# Mutating a nanobody against a four helix bundle protein

A histidine stood out on one helix of the target, a four helix bundle protein from Pseudomonadota, where it met two aromatic side chains of the starting nanobody. Around it lay a surface of leucines interspersed with charged residues.

Target sequence: MSGFGNYARRAKEIEREIFLRGLALGVDWDDPIRLRALARHALSCKPGCVDSLFRSALSEDKLTAELFALSELMLHTMRQSAQIDVNTSAGKTWKAFGRALYQEAELLAQSKG

Starting nanobody: EVQLVESGGRLVRTGGSLRLSCAASGDIFSILFLGWFRQAPGKEREVVAEILRSVDLSWHADFVKGRFTISRDNAKNTVYLQMNSLKPEDTAVYYCAAYLSYGSTGSPAHWGQGTQVTVSS

In silico complex, binder last:
């Protein structure tokens, strides 16, 4: 079964959108501890939290909402690629933030319950 | 619960154009992204295009490159698929589907009932 045809290009586009919003919000993409914290906040922000940020009058909150939605899409894309054994590799930011996302997603799954 | 209702499928001639609509209702804020899928007779369902609910970011399958465009109107909670330069190979049932935040990673959580597109030579 043929899925979406160009995961590598998709990963690069997602990475770019995440990087730019993080840059605008002051994210240090070279700091693994900060990336773990960002991943935790993004994955802990349930849909109601994201929607509240979108409704905020503060432009920073709208950027944060977008970054959180993109982070979840990135994790979804990584898992989807893994399920069909397709290697998706964008750049340095994807690799570093992807590790943070996987680690935090695993911790959240273990703490549910 | 999320409900998705497609519309706009019909018979068109080769080279023609068509716009499909997908109206979303219910717990729409639980939607992470939506997609258009299609299934031709005897073939597996395949993704056509995907769009994030909350960010202007979308992707299209290579086989529709430049001919189809996914878009959204959040005021109407509606996603569109503009289909241009239609070919007989585009004949299929087109489905709207939604992936949920915190949902399964393998397949969409909600599907519409589908709308038939038939492209005649």
């Amino acid at each position: 079964m043929s899925g979406f045809g160009n995961y590598a290009r998709r990963a690069k586009e997602i990475e770019r959108e995440i990087f730019l919003r993080g840059l605008a919000l002051g994210v240090d993409w070279d700091d693994p501890i900060r990336l773990r914290a960002l991943a935790r906040h993004a994955l802990s922000c349930k849909p109601g939290c994201v929607d509240s940020l979108f409704r905020s009058a503060l432009s920073e909150d709208k950027l944060t909402a977008e970054l959180f939605a993109l982070s979840e899409l990135m994790l979804h894309t990584m898992r989807q690629s893994a399920q069909i054994d397709v290697n998706t590799s964008a750049g340095k930011t994807w690799k570093a933030f992807g590790r943070a996302l996987y680690q935090e997603a695993e911790l959240l799954a273990q703490s549910k319950g | 619960e999320v409900q998705l209702v497609e519309s706009g499928g019909r018979l068109v001639r080769t080279g023609g154009s068509l716009r499909l609509s997908c109206a979303a209702s219910g717990d729409i804020f639980s939607i992470l992204f939506l997609g258009w899928f299609r299934q031709a007779p005897g073939k597996e369902r395949e993704v056509v295009a995907e769009i994030l609910r909350s960010v202007d970011l979308s992707w299209h399958a290579d086989f529709v490159k430049g001919r189809f465009t996914i878009s959204r109107d959040n005021a109407k909670n509606t996603v569109y698929l503009q289909m241009n330069s239609l070919k007989p190979e585009d004949t299929a049932v087109y489905y709207c589907a939604a992936y949920l935040s915190y949902g399964s990673t393998g397949s969409p959580a909600h599907w519409g009932q589908g709308t038939q597109v038939t492209v005649s030579s």

All structures and effects on binding were computed rather than measured. Each round was compared with the parent, the best design up to that point. Residues are numbered sequentially along each chain, not by an antibody convention.

## Round 1: L32I, L52Y, Y102H and S104D

The combination of L32I, L52Y, Y102H and S104D was predicted to bind far worse. In the parent, Leu32 lay against target Glu72, Leu52 against target Leu70 and Leu73, and Tyr102 against target Leu43, Lys46 and Pro47, while Ser104 had no stable partner. The variant could not be placed reliably, so its contacts could not explain the loss.

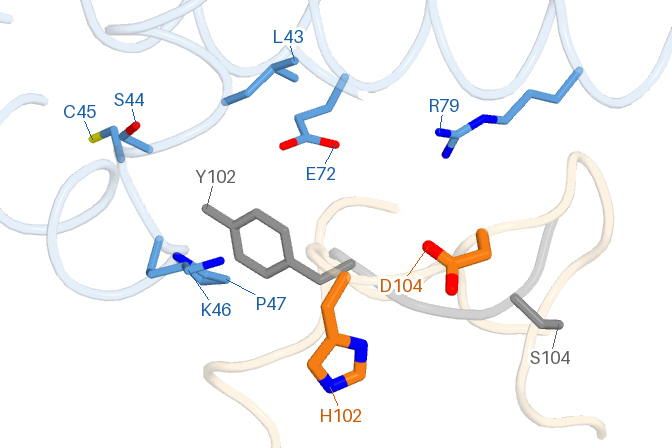
Y102H and S104D near target Leu43, Pro47 and Arg79, with old side chains in gray, new ones in orange and target residues in blue. Only one of the repeated predictions is pictured each time, with dashes for its possible hydrogen bonds; only those that persist from model to model count as bonds in the text.

## Round 2: Y102N

Y102N left predicted affinity about the same and was not kept. The CDR3 tyrosine had hydrogen-bonded to the backbone of target Cys45 and Lys46, whereas asparagine only grazed target Leu43 and Glu72. The tyrosine's contacts apparently contributed less than their extent suggested.

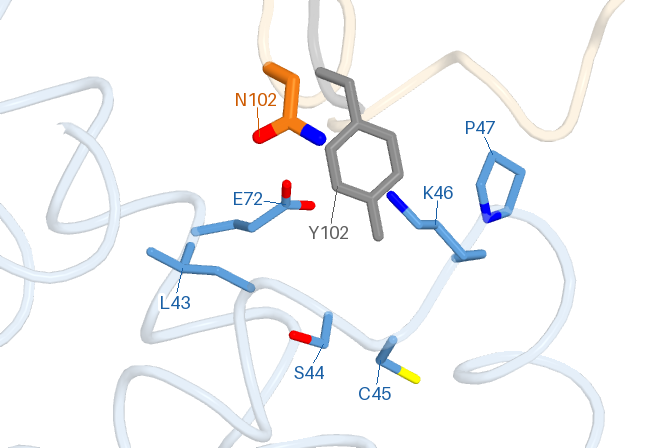
Y102N beside target Leu43 through Pro47 and Glu72.

## Round 3: E50Y

With E50Y, predicted affinity was far lower. Glu50 in CDR2 had formed a salt bridge with target Arg10, and the variant had no dependable pose. Loss of the charge pair, the bulk of the ring, or both could have been responsible.

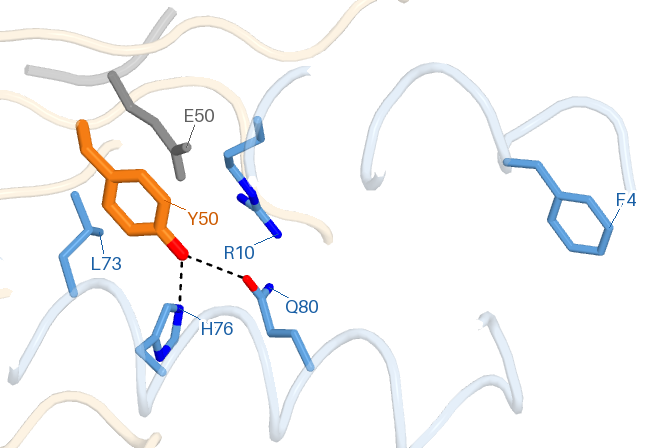
E50Y with target Phe4, Arg10 and Leu73.

## Round 4: Y102E

Y102E was level with the parent by the score and did not replace it. The nanobody shifted, and the glutamate made only faint contact with target Pro47, Glu72 and Lys112. Again, the ring and its hydrogen bonds seemed dispensable.

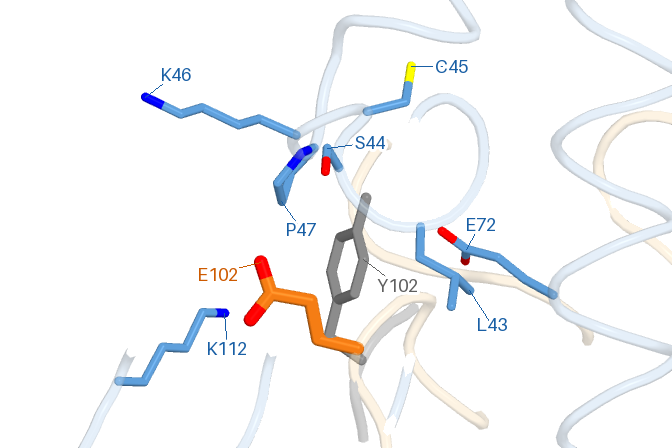
Y102E near target Pro47, Glu72 and Lys112.

## Round 5: L32R, E50K and L57H

Together, L32R, E50K and L57H were far inferior by the score. The original residues had met target Glu72, Arg10 and Glu17, respectively, and no reliable complex emerged after their replacement. Repulsion between the new lysine and target Arg10 was plausible, though this round did not isolate it.

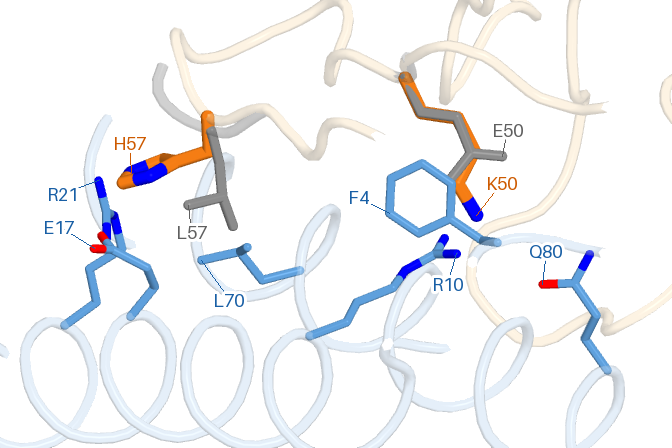
L57H and E50K, with the variant laid onto the parent's pose, near target Arg10, Glu17 and Arg21.

## Round 6: S104T, T105I and G106L

The CDR3 mutations S104T, T105I and G106L lowered predicted affinity. Thr104 hydrogen-bonded to target Gln80, position 105 left target Arg79 for His76, Thr77 and Gln80, and Leu106 reached target Ile84. However, the pose moved, separating binder Phe33, Ser54 and Trp59 from target His76, Phe54 and Arg10, respectively. The local gains may have cost more elsewhere.

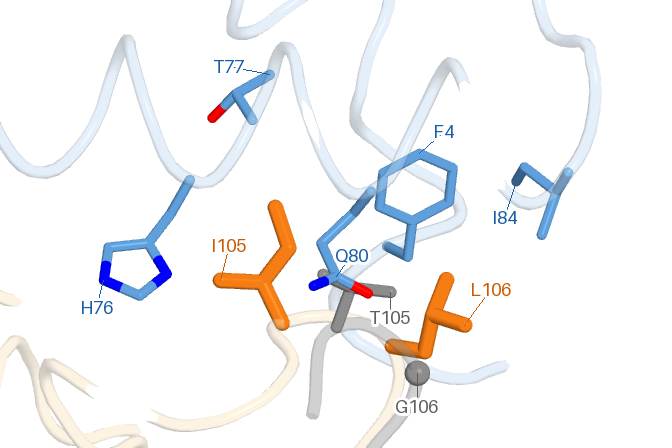
T105I and G106L, with the parent laid onto the new pose, near target His76, Gln80 and Ile84.

## Round 7: S30R

S30R made no appreciable difference to predicted binding and was set aside. Arginine rested on target Pro47, which the CDR1 serine had only brushed, but the added contact brought no evident benefit.

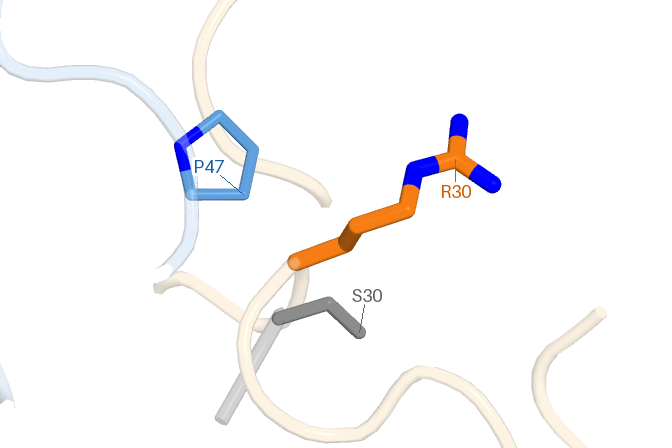
S30R beside target Pro47.

## Round 8: F29S

The F29S variant was predicted to bind about as well as the parent, which stayed in place. Serine gave up the ring's packing against target Asp51, and binder Tyr102 lost contacts with target Cys45 and Lys46. This patch appeared to bear little load.

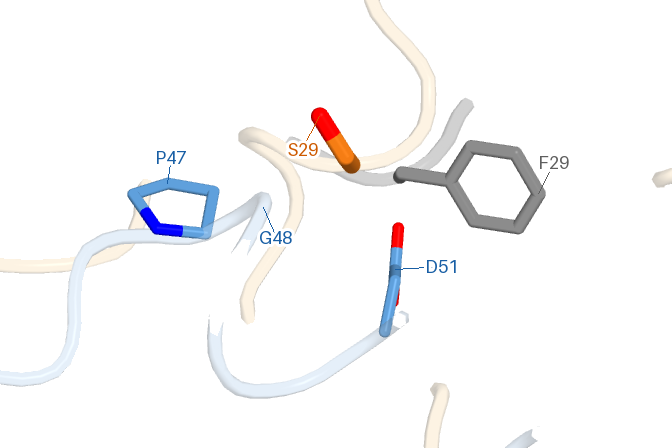
F29S with target Pro47, Gly48 and Asp51.

## Round 9: L32R

L32R alone was predicted to bind far worse. Leucine had packed against target Glu72, so arginine might have been expected to form a salt bridge, yet no reliable pose was found. The site probably suited a compact nonpolar side chain despite the neighboring acid.

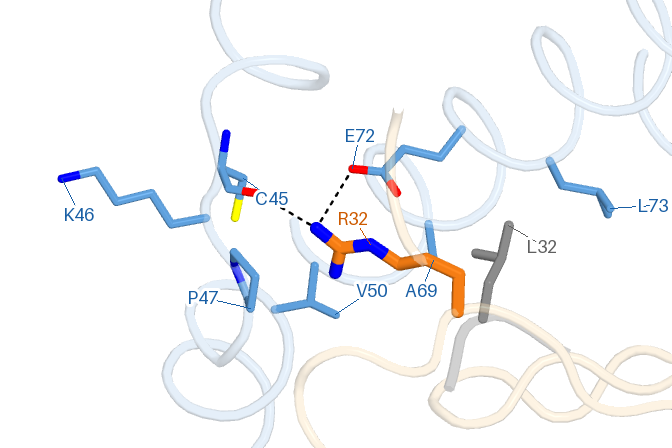
L32R near target Ala69, Glu72 and Leu73.

## Round 10: S54P, Y99A and L100M

Predicted affinity was far lower with S54P, Y99A and L100M. In a shifted pose, binder position 54 moved from target Phe54 to Val50, Ala99 kept little of the tyrosine's contact with target His76, and Met100 had no stable partner. Removing the ring or constraining CDR2 with proline could each have contributed.

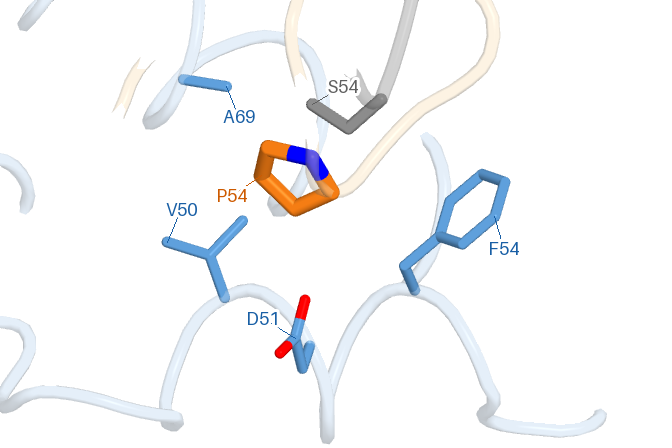
S54P near target Val50 and Phe54.

## Round 11: S54I

S54I was predicted to bind better and became the parent. Serine had packed only against target Phe54, whereas isoleucine also reached target Glu66 and Ala69. The larger, branched side chain probably filled the space between these helical residues more completely.

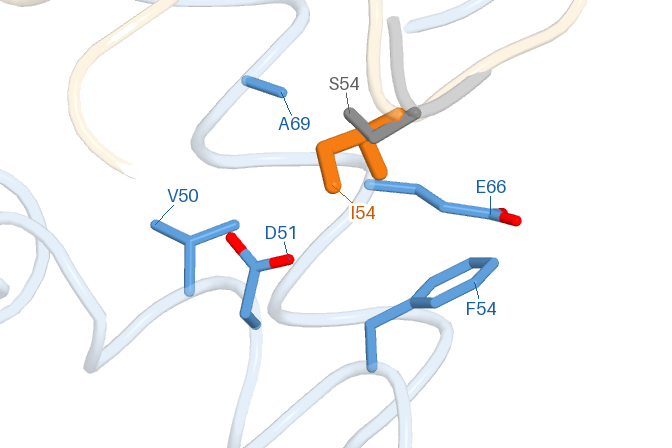
S54I among target Phe54, Glu66 and Ala69.

## Round 12: L52I, S101I and T105L

Adding L52I, S101I and T105L gave a design inferior by the score. Leu105 spread over target His76, Arg79, Gln80 and Gln83, while position 101 still only skimmed target Glu72. In CDR2, Ile52 lacked the leucine's contact with target Leu70, and Ile54 lost target Glu66. As in round 6, more packing at position 105 did not ensure a gain.

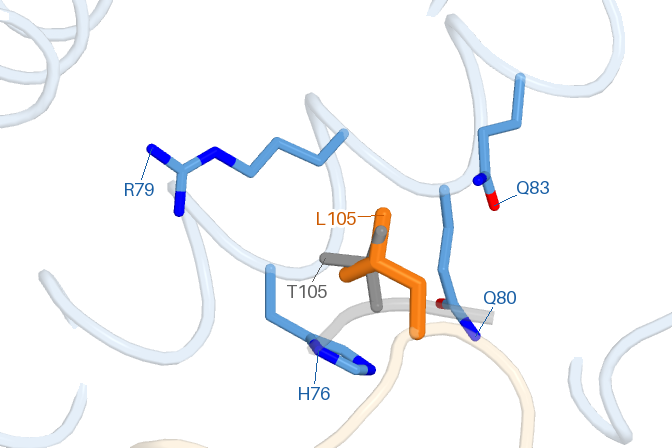
T105L with target His76, Arg79, Gln80 and Gln83.

## Round 13: S101G, Y102W, S104R and G106D

S101G, Y102W, S104R and G106D left predicted affinity essentially unchanged and were not retained. Trp102 settled among target residues including Leu43, Phe68 and Leu75, and Asp106 hydrogen-bonded to target Gln83. Binder Gly101 and Arg104 made only marginal contact. The contacts did not explain why so much new packing yielded nothing.

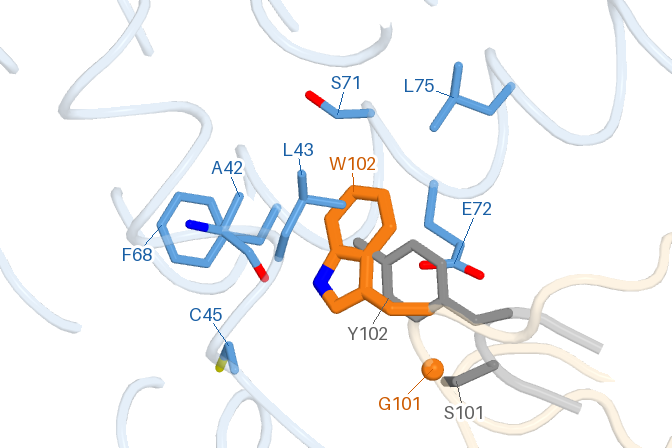
Y102W and S101G near target Leu43, Phe68, Glu72 and Leu75.

## Round 14: L52I, I54F, W59D and S101N

The set L52I, I54F, W59D and S101N was predicted to bind far worse. Trp59 had covered target Phe4, Arg10, Ile14 and Leu73 and hydrogen-bonded to Glu13. Aspartate kept only Phe4 of these, adding a salt bridge to target Arg9. Binder positions 52 and 54 lost target Leu70 and Glu66, respectively, and Asn101 remained peripheral. Loss of the broad indole surface was a likely but untested cause.

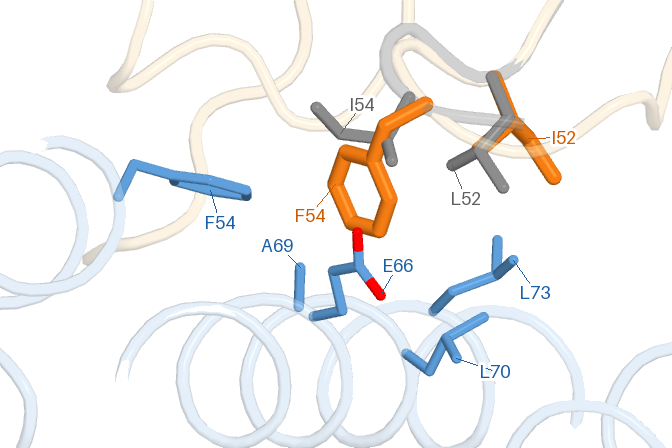
I54F and L52I, with the parent laid onto the new pose, near target Phe54, Ala69 and Leu73.

## Round 15: F33V, L52N and Y99F

F33V, L52N and Y99F raised predicted affinity, and all three were carried forward. Val33 largely withdrew from target Leu73 and His76, Asn52 kept target Leu73 but not Leu70, and Phe99 preserved the ring contact with target His76. Binder Leu32 gained contact with target Leu73. Smaller side chains may have let the helix seat more comfortably, although the mostly reduced contacts offered no clear explanation.

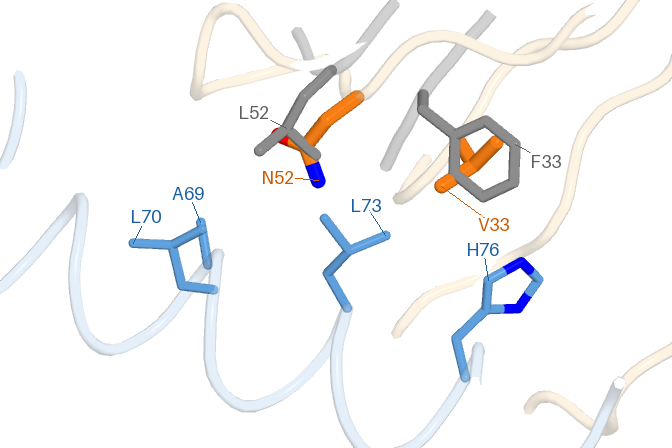
L52N and F33V with target Leu70, Leu73 and His76.

## Round 16: L32I, Y102N and G103L

By the score, L32I, Y102N and G103L roughly matched the parent, which was retained. Ile32 held target Glu72 and His76 but released Leu73, Asn102 gave up target Lys46 and Pro47, and Leu103 just reached target Arg79. An aliphatic replacement at position 32 thus seemed tolerable.

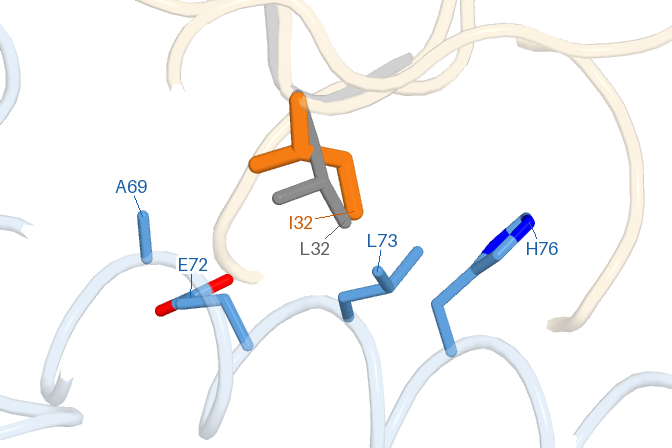
L32I beside target Glu72, Leu73 and His76.

## Round 17: F29L, L57D and S107A

The variant carrying F29L, L57D and S107A had far lower predicted affinity. Leu29 lost target Asp51, and Ala107 could not keep the serine's hydrogen bond to target Gln83. Position 57 left target Glu17 to touch Leu73 and form a salt bridge with Arg10, while binder Leu32 lost target Leu73 and His76. An acid introduced near target Glu17 may have unsettled the interface, but its effect was not isolated.

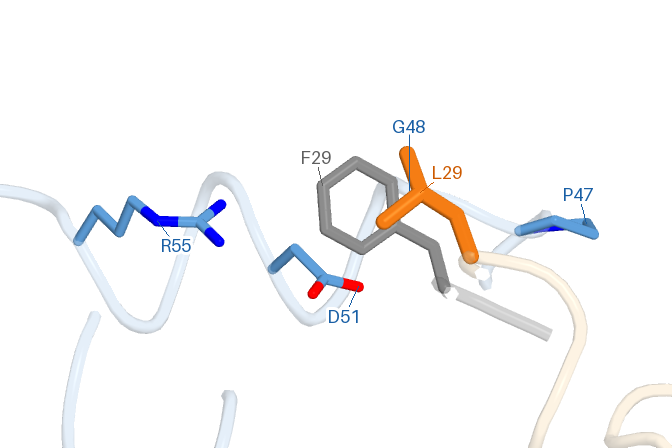
F29L near target Pro47, Gly48 and Asp51.

## Round 18: L32K

L32K was far inferior by the score. Lysine still lay against target Glu72 but lost Leu73 and His76, and the salt bridges from binder Glu50 and Asp62 to target Arg10 and Arg9 disappeared. Together with L32R, this suggested that a long, positive side chain fitted poorly here and could disturb distant contacts.

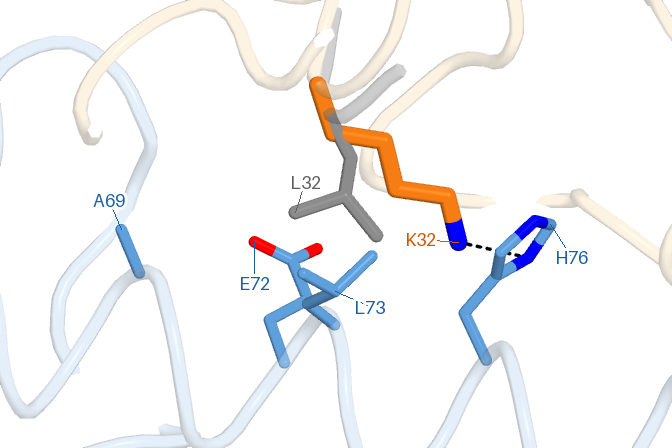
L32K with target Glu72, Leu73 and His76.

## Round 19: L32I, G103L, T105G and P108F

With L32I, G103L, T105G and P108F, the nanobody was predicted to bind better, and the mutations were kept. Ile32 retained target Glu72 and His76. Leu103 packed against target Leu43, Ser44 and Lys46, where glycine had made no stable contact, and Tyr102 exchanged target Pro47 for Leu75 and regained a backbone hydrogen bond to Glu72. Neither Gly105 nor Phe108 touched the target steadily. Because L32I and G103L had brought no gain in round 16, the benefit probably depended on keeping Tyr102 or on the other CDR3 changes.

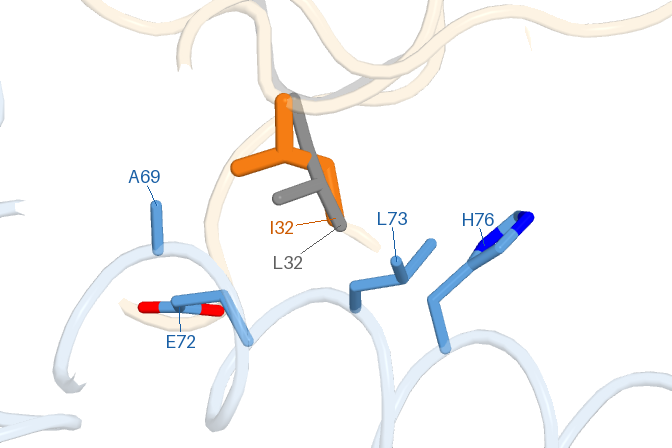
L32I near target Ala69, Glu72 and His76.

## The resulting design

The best design came from round 19 and was predicted to bind far better than the start. It carried L32I, F33V, L52N, S54I, Y99F, G103L, T105G and P108F.

Final sequence: EVQLVESGGRLVRTGGSLRLSCAASGDIFSIIVLGWFRQAPGKEREVVAEINRIVDLSWHADFVKGRFTISRDNAKNTVYLQMNSLKPEDTAVYYCAAFLSYLSGGSFAHWGQGTQVTVSS

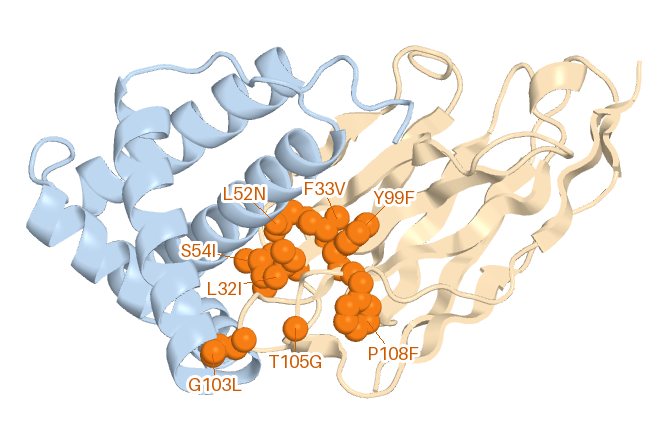
The final complex, with the target in pale blue, the binder in pale orange and side chains that differ from the start as orange spheres.

## What the target asked of a binder

The predictions favored nonpolar packing along the target helix from Glu66 to His76, together with an acid facing target Arg10. Single mutations gave the firmest evidence, supporting an aliphatic residue at binder position 32, glutamate at 50 and isoleucine at 54. Combined mutations supported, less directly, tryptophan at 59, an aromatic ring at 99 against target His76, smaller residues at 33 and 52, and leucine at 103 alongside Tyr102. Binder Arg53 and Val55 also contacted the target but were never varied, whereas positions 29, 30 and 102 tolerated single changes.

The predictions argued against arginine or lysine at 32 and against replacing Glu50. Aspartate at 57 or 59, alanine at 99 and bulky aliphatic residues at 105 appeared only in combinations with lower predicted affinity. New salt bridges or extra packing were no guarantee of better predicted binding, particularly when established contacts were lost elsewhere.